Target, thioredoxin: MSISQVIDTSFHEEVINSRQPVLVDFWAPWCGPCRMIASTIDEIAHDYKDKLKVVKVNTDQNPTIATEYGIRSIPTVMIFINGKKVDTVVGAVPKLTLLNTLQKHLKST

Starting binder, a 74-residue minibinder: GEEEKARRIVRKALKWFKEDLMKAKGDPAEFNSKLSFYVHMGISIVELLRRKGFIRLARRFRKGFYSILREVFQ

This is the structural model for those sequences.
Amino acid sequence: MSISQVIDTSFHEEVINSRQPVLVDFWAPWCGPCRMIASTIDEIAHDYKDKLKVVKVNTDQNPTIATEYGIRSIPTVMIFINGKKVDTVVGAVPKLTLLNTLQKHLKST
Amino acid sequence: GEEEKARRIVRKALKWFKEDLMKAKGDPAEFNSKLSFYVHMGISIVELLRRKGFIRLARRFRKGFYSILREVFQ
């Protein structure tokens, strides 16, 4: 039911080595807009459970990964295909925006 | 090694902190959002550096961080 939290030491295995496309939600507990999209992320994880791996990275606890991938604001959603970042969505956007971005990459895979 | 990687992280973080706050000065909502993000990130970086034993680097990072805050609020 809950989406996996990924940390600095597990990011490579959980995201880069994943055989499924991965949606990564960069967030922090103090971030109001992050909480606003949390239900959208849960819905996507549920609706795409066989096609997409969804994980979360808490930037307060994982500054190495956040810095490495250039996270300069939250929420930020990144999409990885075959270990490569293929798209980034910054800010608390509507579900349709996330779905359109996601489906662009899932159709080409 | 690890200390060289940590120094690169510190440099990037300080650079981005300054750039983003300066760009956002004319937009209070964006400024507050960036400030919140970088204050929390800065605390996390100091804690990480101290846990890894990079005490001098942690002090340099904190000093640089406060220097940027002073410059931005002048």
């Amino acid at each position: 039911m809950s989406i996996s939290q990924v940390i600095d030491t597990s990011f490579h295995e959980e995201v880069i080595n994943s055989r499924q496309p991965v949606l990564v939600d960069f967030w922090a507990p103090w971030c109001g807009p992050c909480r606003m999209i949390a239900s959208t992320i849960d819905e996507i994880a549920h609706d795409y459970k066989d096609k997409l791996k969804v994980v979360k990275v808490n930037t307060d606890q994982n500054p190495t990964i956040a810095t490495e991938y250039g996270i300069r604001s939250i929420p930020t959603v990144m999409i990885f295909i075959n270990g490569k970042k293929v798209d980034t969505v910054v800010g608390a956007v509507p579900k349709l925006t996330l779905l359109n971005t996601l489906q662009k990459h899932l159709k080409s895979t | 090694g690890e200390e060289e990687k940590a120094r690169r992280i510190v440099r990037k973080a300080l650079k981005w902190f300054k750039e983003d706050l300066m760009k956002a000065k004319g937009d209070p909502a964006e400024f507050n959002s960036k400030l919140s993000f970088y204050v929390h990130m800065g605390i996390s970086i100091v804690e990480l550096l101290r846990r890894k034993g990079f005490i001098r680097l942690a002090r340099r990072f904190r000093k640089g961080f406060y220097s940027i805050l002073r410059e931005v609020f002048q």

The site on thioredoxin combines a helical stretch (P63, T64, A66, T67, E68) with loop residues W30, T59, D60 and G70 to I74. The binder's first helix lies against target T64, T67, G70 and R72, while its second covers W30, D60, P63 and I71 to I74. All structures and outcomes here are computed predictions, not measurements, and real binding may differ.

## Candidate 1

If the I9V and H40I variant were built, would it outbind the starting design? Probably not; it is predicted to fall far short. Binder I9 rests on target T64 and T67, and H40 packs against and hydrogen-bonds to target W30. Valine is shorter and isoleucine cannot make that bond, but the variant has no reliable placement, so neither change can be singled out.

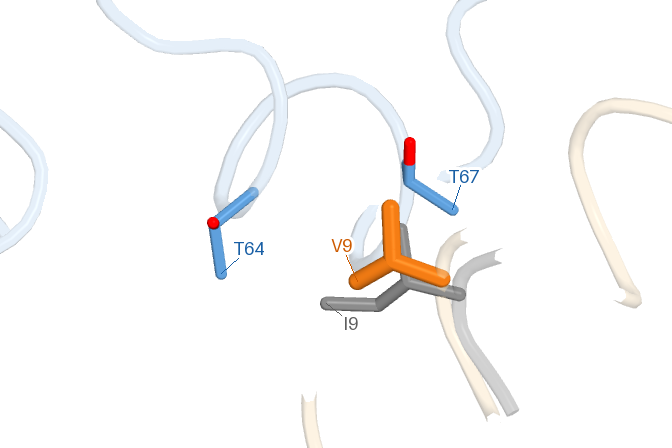
I9V near target T64 and T67, with the old side chain gray, the new one orange and target residues blue. Throughout, dashed lines are the polar contacts of just the one model drawn; some don't hold up in repeat predictions, and the text doesn't count them.

## Candidate 2

Do M41A and S44Q improve affinity over the parent sequence? No, predicted affinity is much poorer. Both binder positions originally touch target P63. A41 has no consistent contact, and Q44 touches only D60, losing serine's hydrogen bond to that residue's backbone. Uncovering the nonpolar proline ring may contribute to the loss.

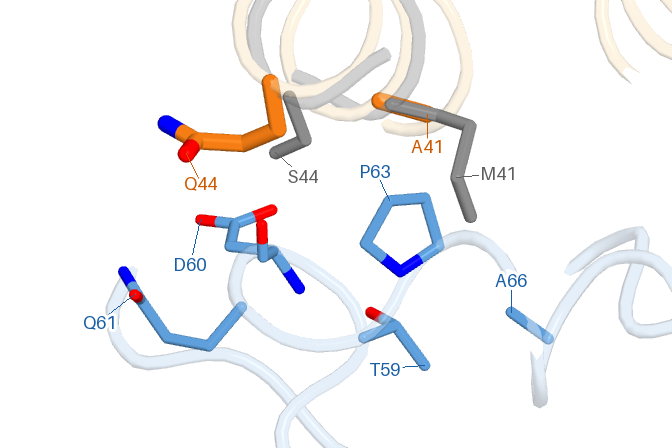
S44Q and M41A near target D60, P63 and A66.

## Candidate 3

Do E19R and S36N make a stronger binder, a weaker one, or no difference? A far weaker one, by prediction. Binder E19 forms a salt bridge with target R72, and S36 sits against target W30. Arginine at 19 could repel R72 and asparagine could crowd W30, though the variant's position is too uncertain to check either idea.

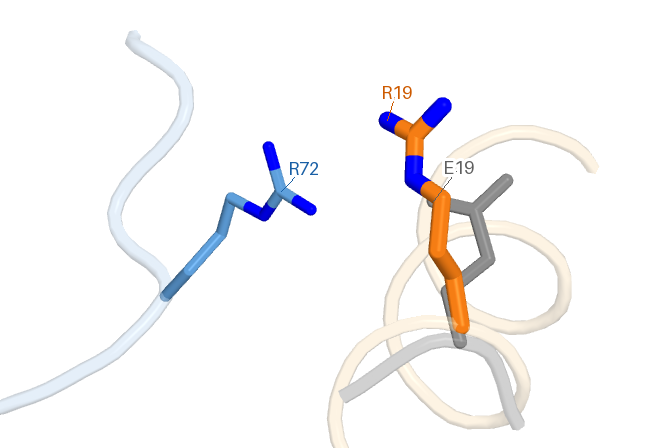
E19R near target R72.

## Candidate 4

Are W16F and K34H together a gain, a loss or neutral for binding? A large predicted loss. Binder W16 spans target T67, G70 and R72, whereas the smaller phenylalanine misses T67. H34 touches R72 without lysine's hydrogen bond to its backbone. Elsewhere, I9 leaves T67, S36 leaves W30 and the E19 salt bridge breaks. New packing of D20 on R72 and F37 on T59 apparently cannot compensate.

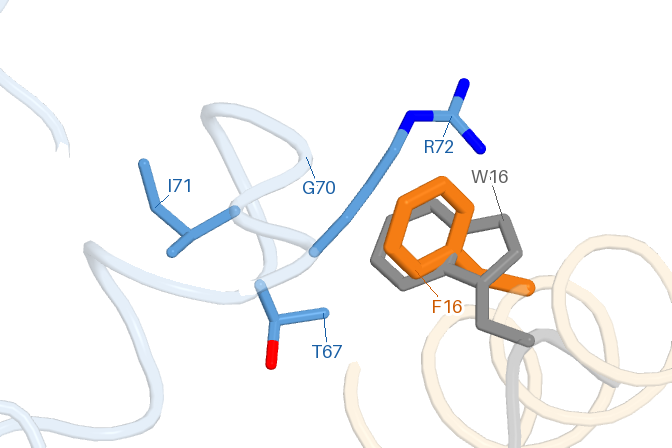
W16F near target T67, G70 and R72.

## Candidate 5

After S44H, how does binding compare with the parent sequence? It is expected to be worse. Histidine retains serine's packing on target D60 and the backbone hydrogen bond, but loses P63. Glutamine also lost P63, suggesting that larger side chains fit poorly here.

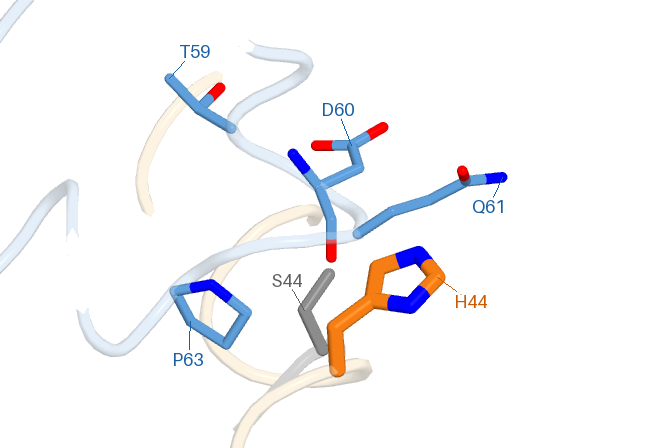
S44H near target D60 and P63.

## Candidate 6

Would a variant carrying D20E and K34R beat the parent sequence? Probably not; its predicted binding is far weaker. Binder D20 pairs with the charge of target R72, and K34 bonds to its backbone. Both changes preserve charge while extending the side chain, so geometry may matter, but no dependable complex emerges to show how.

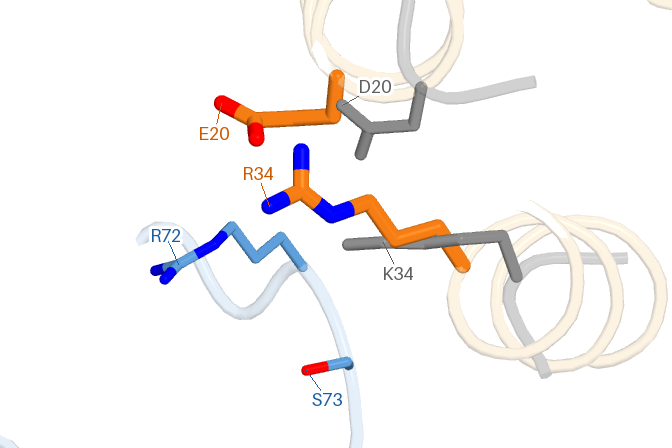
K34R and D20E near target R72 and S73.

## Candidate 7

Do S36A and I45F raise affinity? Yes, predicted affinity is better. Binder A36 stays against target W30, offering the ring a methyl group in place of a hydroxymethyl. F45 keeps isoleucine's contact with P63 and also reaches T64. Either could improve nonpolar packing, and both enter the parent sequence.

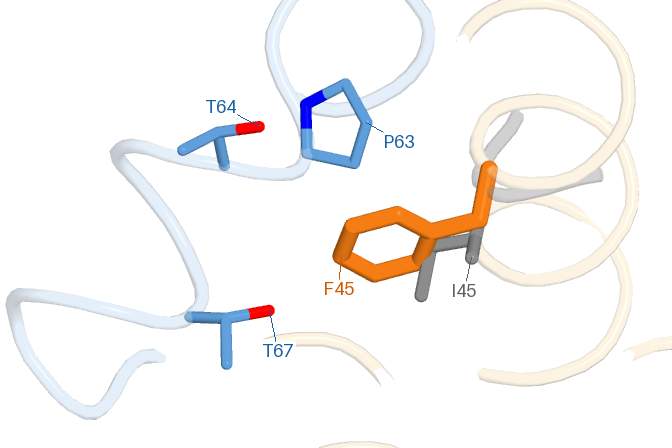
I45F near target P63, T64 and T67.

## Candidate 8

Does E19G strengthen binding, weaken it, or leave it alone? It is predicted to weaken it. Glycine gives up the salt bridge to target R72 and also tends to destabilize helices. Binder M41 gains packing on target T59 and A66, but seemingly not enough to offset this.

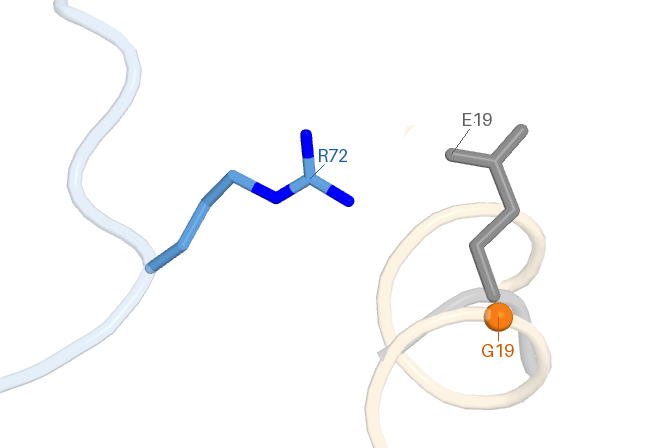
E19G near target R72.

## Candidate 9

Is M41R a gain, a loss or neutral? A large loss in the prediction. Binder M41 only grazes target T59, P63, A66, T67 and I71. Arginine adds hydrogen bonds to T67 and the I71 backbone, yet A36 loses W30, S44 loses P63 and F45 loses T64. Fitting a long, charged side chain here probably disturbs the second helix's packing.

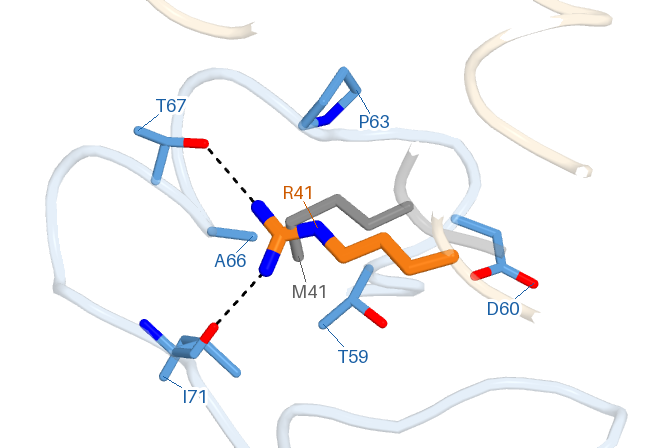
M41R near target P63, A66, T67 and I71.

## Candidate 10

How does S44A bind relative to the parent sequence? Better, according to the prediction. Alanine drops the hydrogen bond to the target D60 backbone but stays against both D60 and P63. Since histidine kept the bond and fared worse, a compact fit seems to matter more, perhaps aided by alanine's preference for helices. S44A is carried forward.

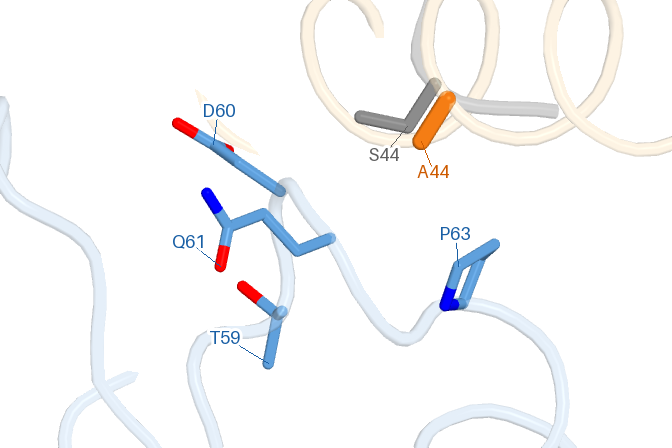
S44A near target D60 and P63.

## Candidate 11

If made, would A13E bind more tightly than the parent sequence? Most likely yes, as modelled. Binder A13 scarcely reaches target T67, while glutamate is long enough to hydrogen-bond with it. That bond plausibly outweighs the contact binder I9 loses with target T64. A13E joins the parent sequence.

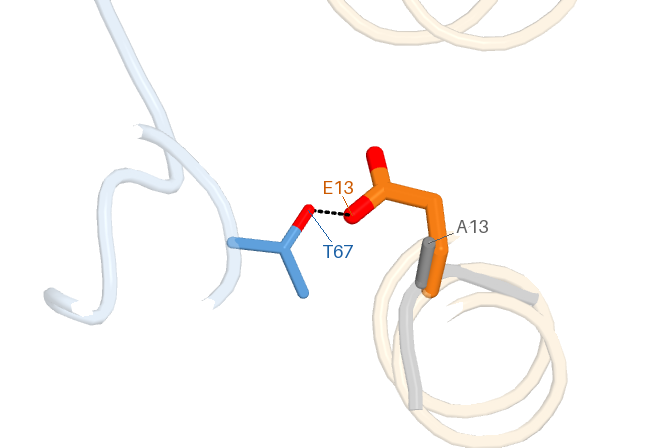
A13E near target T67.

## Candidate 12

Do E13M and A36V give better affinity? No, computed affinity is much poorer. Binder M13 merely brushes target T67, and the hydrogen bond disappears. V36 still touches target W30, though its branched shape may suit the helix less well than alanine. Their separate effects are unknown.

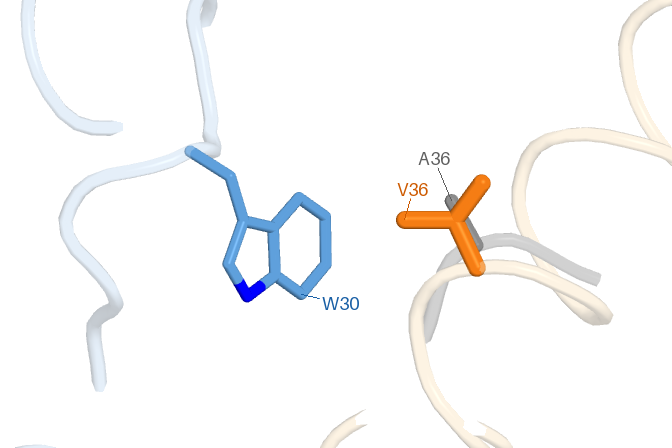
A36V near target W30.

## Candidate 13

Is the K5R variant stronger, weaker or unchanged as a binder? Essentially unchanged in the prediction. Binder K5 has no lasting target contact, whereas arginine forms a salt bridge with target E68. An exposed ion pair may add little because water competes for both charges. The parent sequence keeps K5.

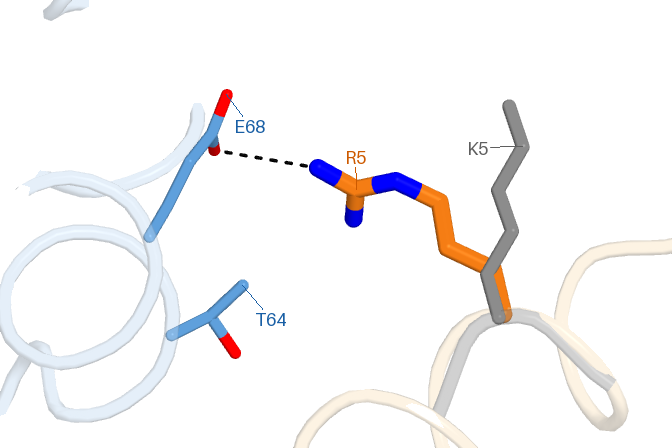
K5R near target T64 and E68.

## Candidate 14

Does W16E count as a gain, a loss or neutral? A large predicted loss. Glutamate touches target R72 but abandons T67 and G70. Binder K12 gains a hydrogen bond to the T67 backbone and M41 reaches T59, yet the broad cover of tryptophan appears more valuable than these, or than another negative charge near R72.

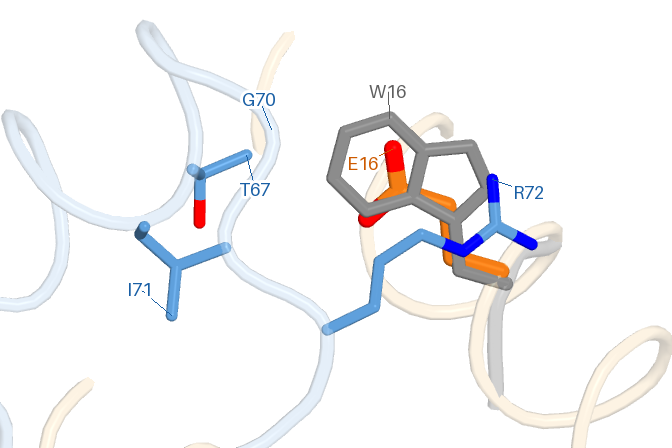
W16E near target T67, G70 and R72.

## Candidate 15

With K5R and I9L, how does the binder compare with the parent sequence? It is predicted to bind better. Binder R5 again pairs with target E68. Where I9 touches only T67, leucine packs across T64, T67 and E68. As K5R alone was neutral, leucine's wider reach likely drives the gain, possibly with help from arginine. Both changes are kept.

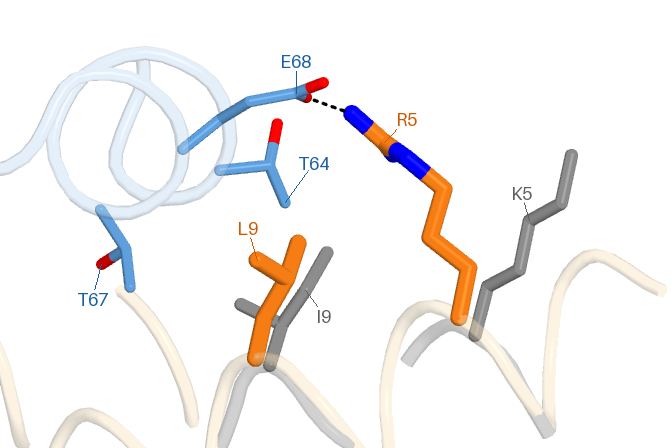
I9L and K5R near target T64, T67 and E68.

## Candidate 16

Would W16F with F45L outperform the parent sequence? Probably not; predicted binding falls far below it. Binder F16 again misses target T67, and L45 holds only P63 where phenylalanine covers P63, T64 and T67. Both changes withdraw packing from the target helix, which a new hydrogen bond from binder K12 to the E68 backbone apparently cannot replace.

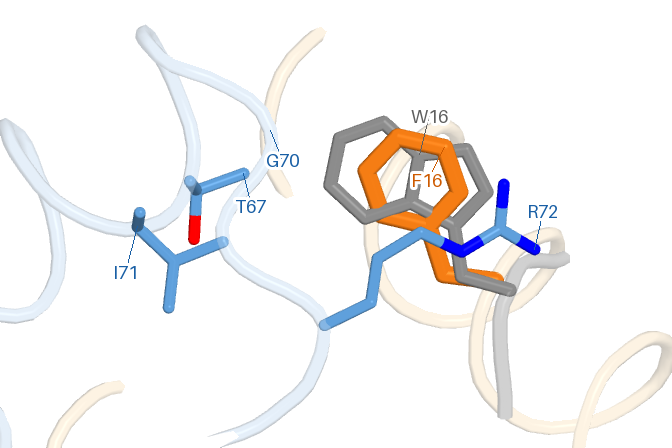
W16F near target T67, G70 and R72.

## What the target favors

Candidate 15 is the best design overall, carrying K5R, I9L, A13E, S36A, S44A and I45F. Its interface is modelled with confidence, and it is predicted to bind far better than the start.

Final binder: GEEERARRLVRKELKWFKEDLMKAKGDPAEFNSKLAFYVHMGIAFVELLRRKGFIRLARRFRKGFYSILREVFQ

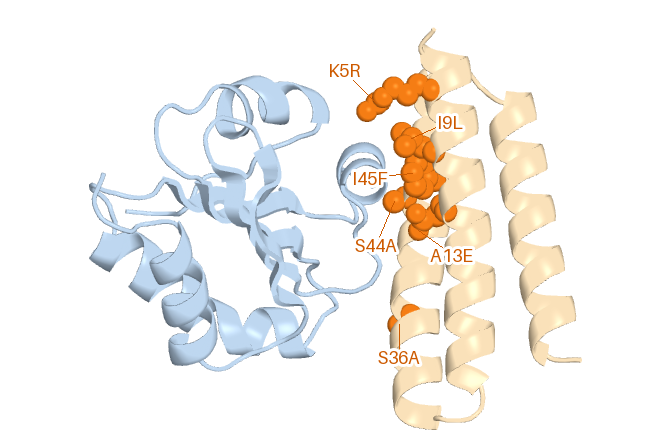
The final complex, with the target pale blue, the binder pale orange and side chains that differ from the start as orange spheres.

The predictions favor broad nonpolar coverage of the target helix from P63 to E68, supplied by binder L9, W16, M41, F45 and L48. They favor a small residue at binder position 44, against D60 and P63, and a hydrogen-bond partner for T67 at 13. The salt bridge from binder R5 to E68 adds little alone.

Around target R72, the best design retains the acidic E19 and D20 and the backbone bond from K34. Against target W30 it places the small A36, the hydrogen-bonding H40 and the aromatic F37, which also covers I71 to I74. Of these binder positions only 19 is changed in isolation, so support for the others is less direct.

The predictions argue against replacing binder W16, removing the acid at 19, putting arginine at 41 or enlarging 44. Above all, they disfavor new polar contacts that come at the expense of existing packing.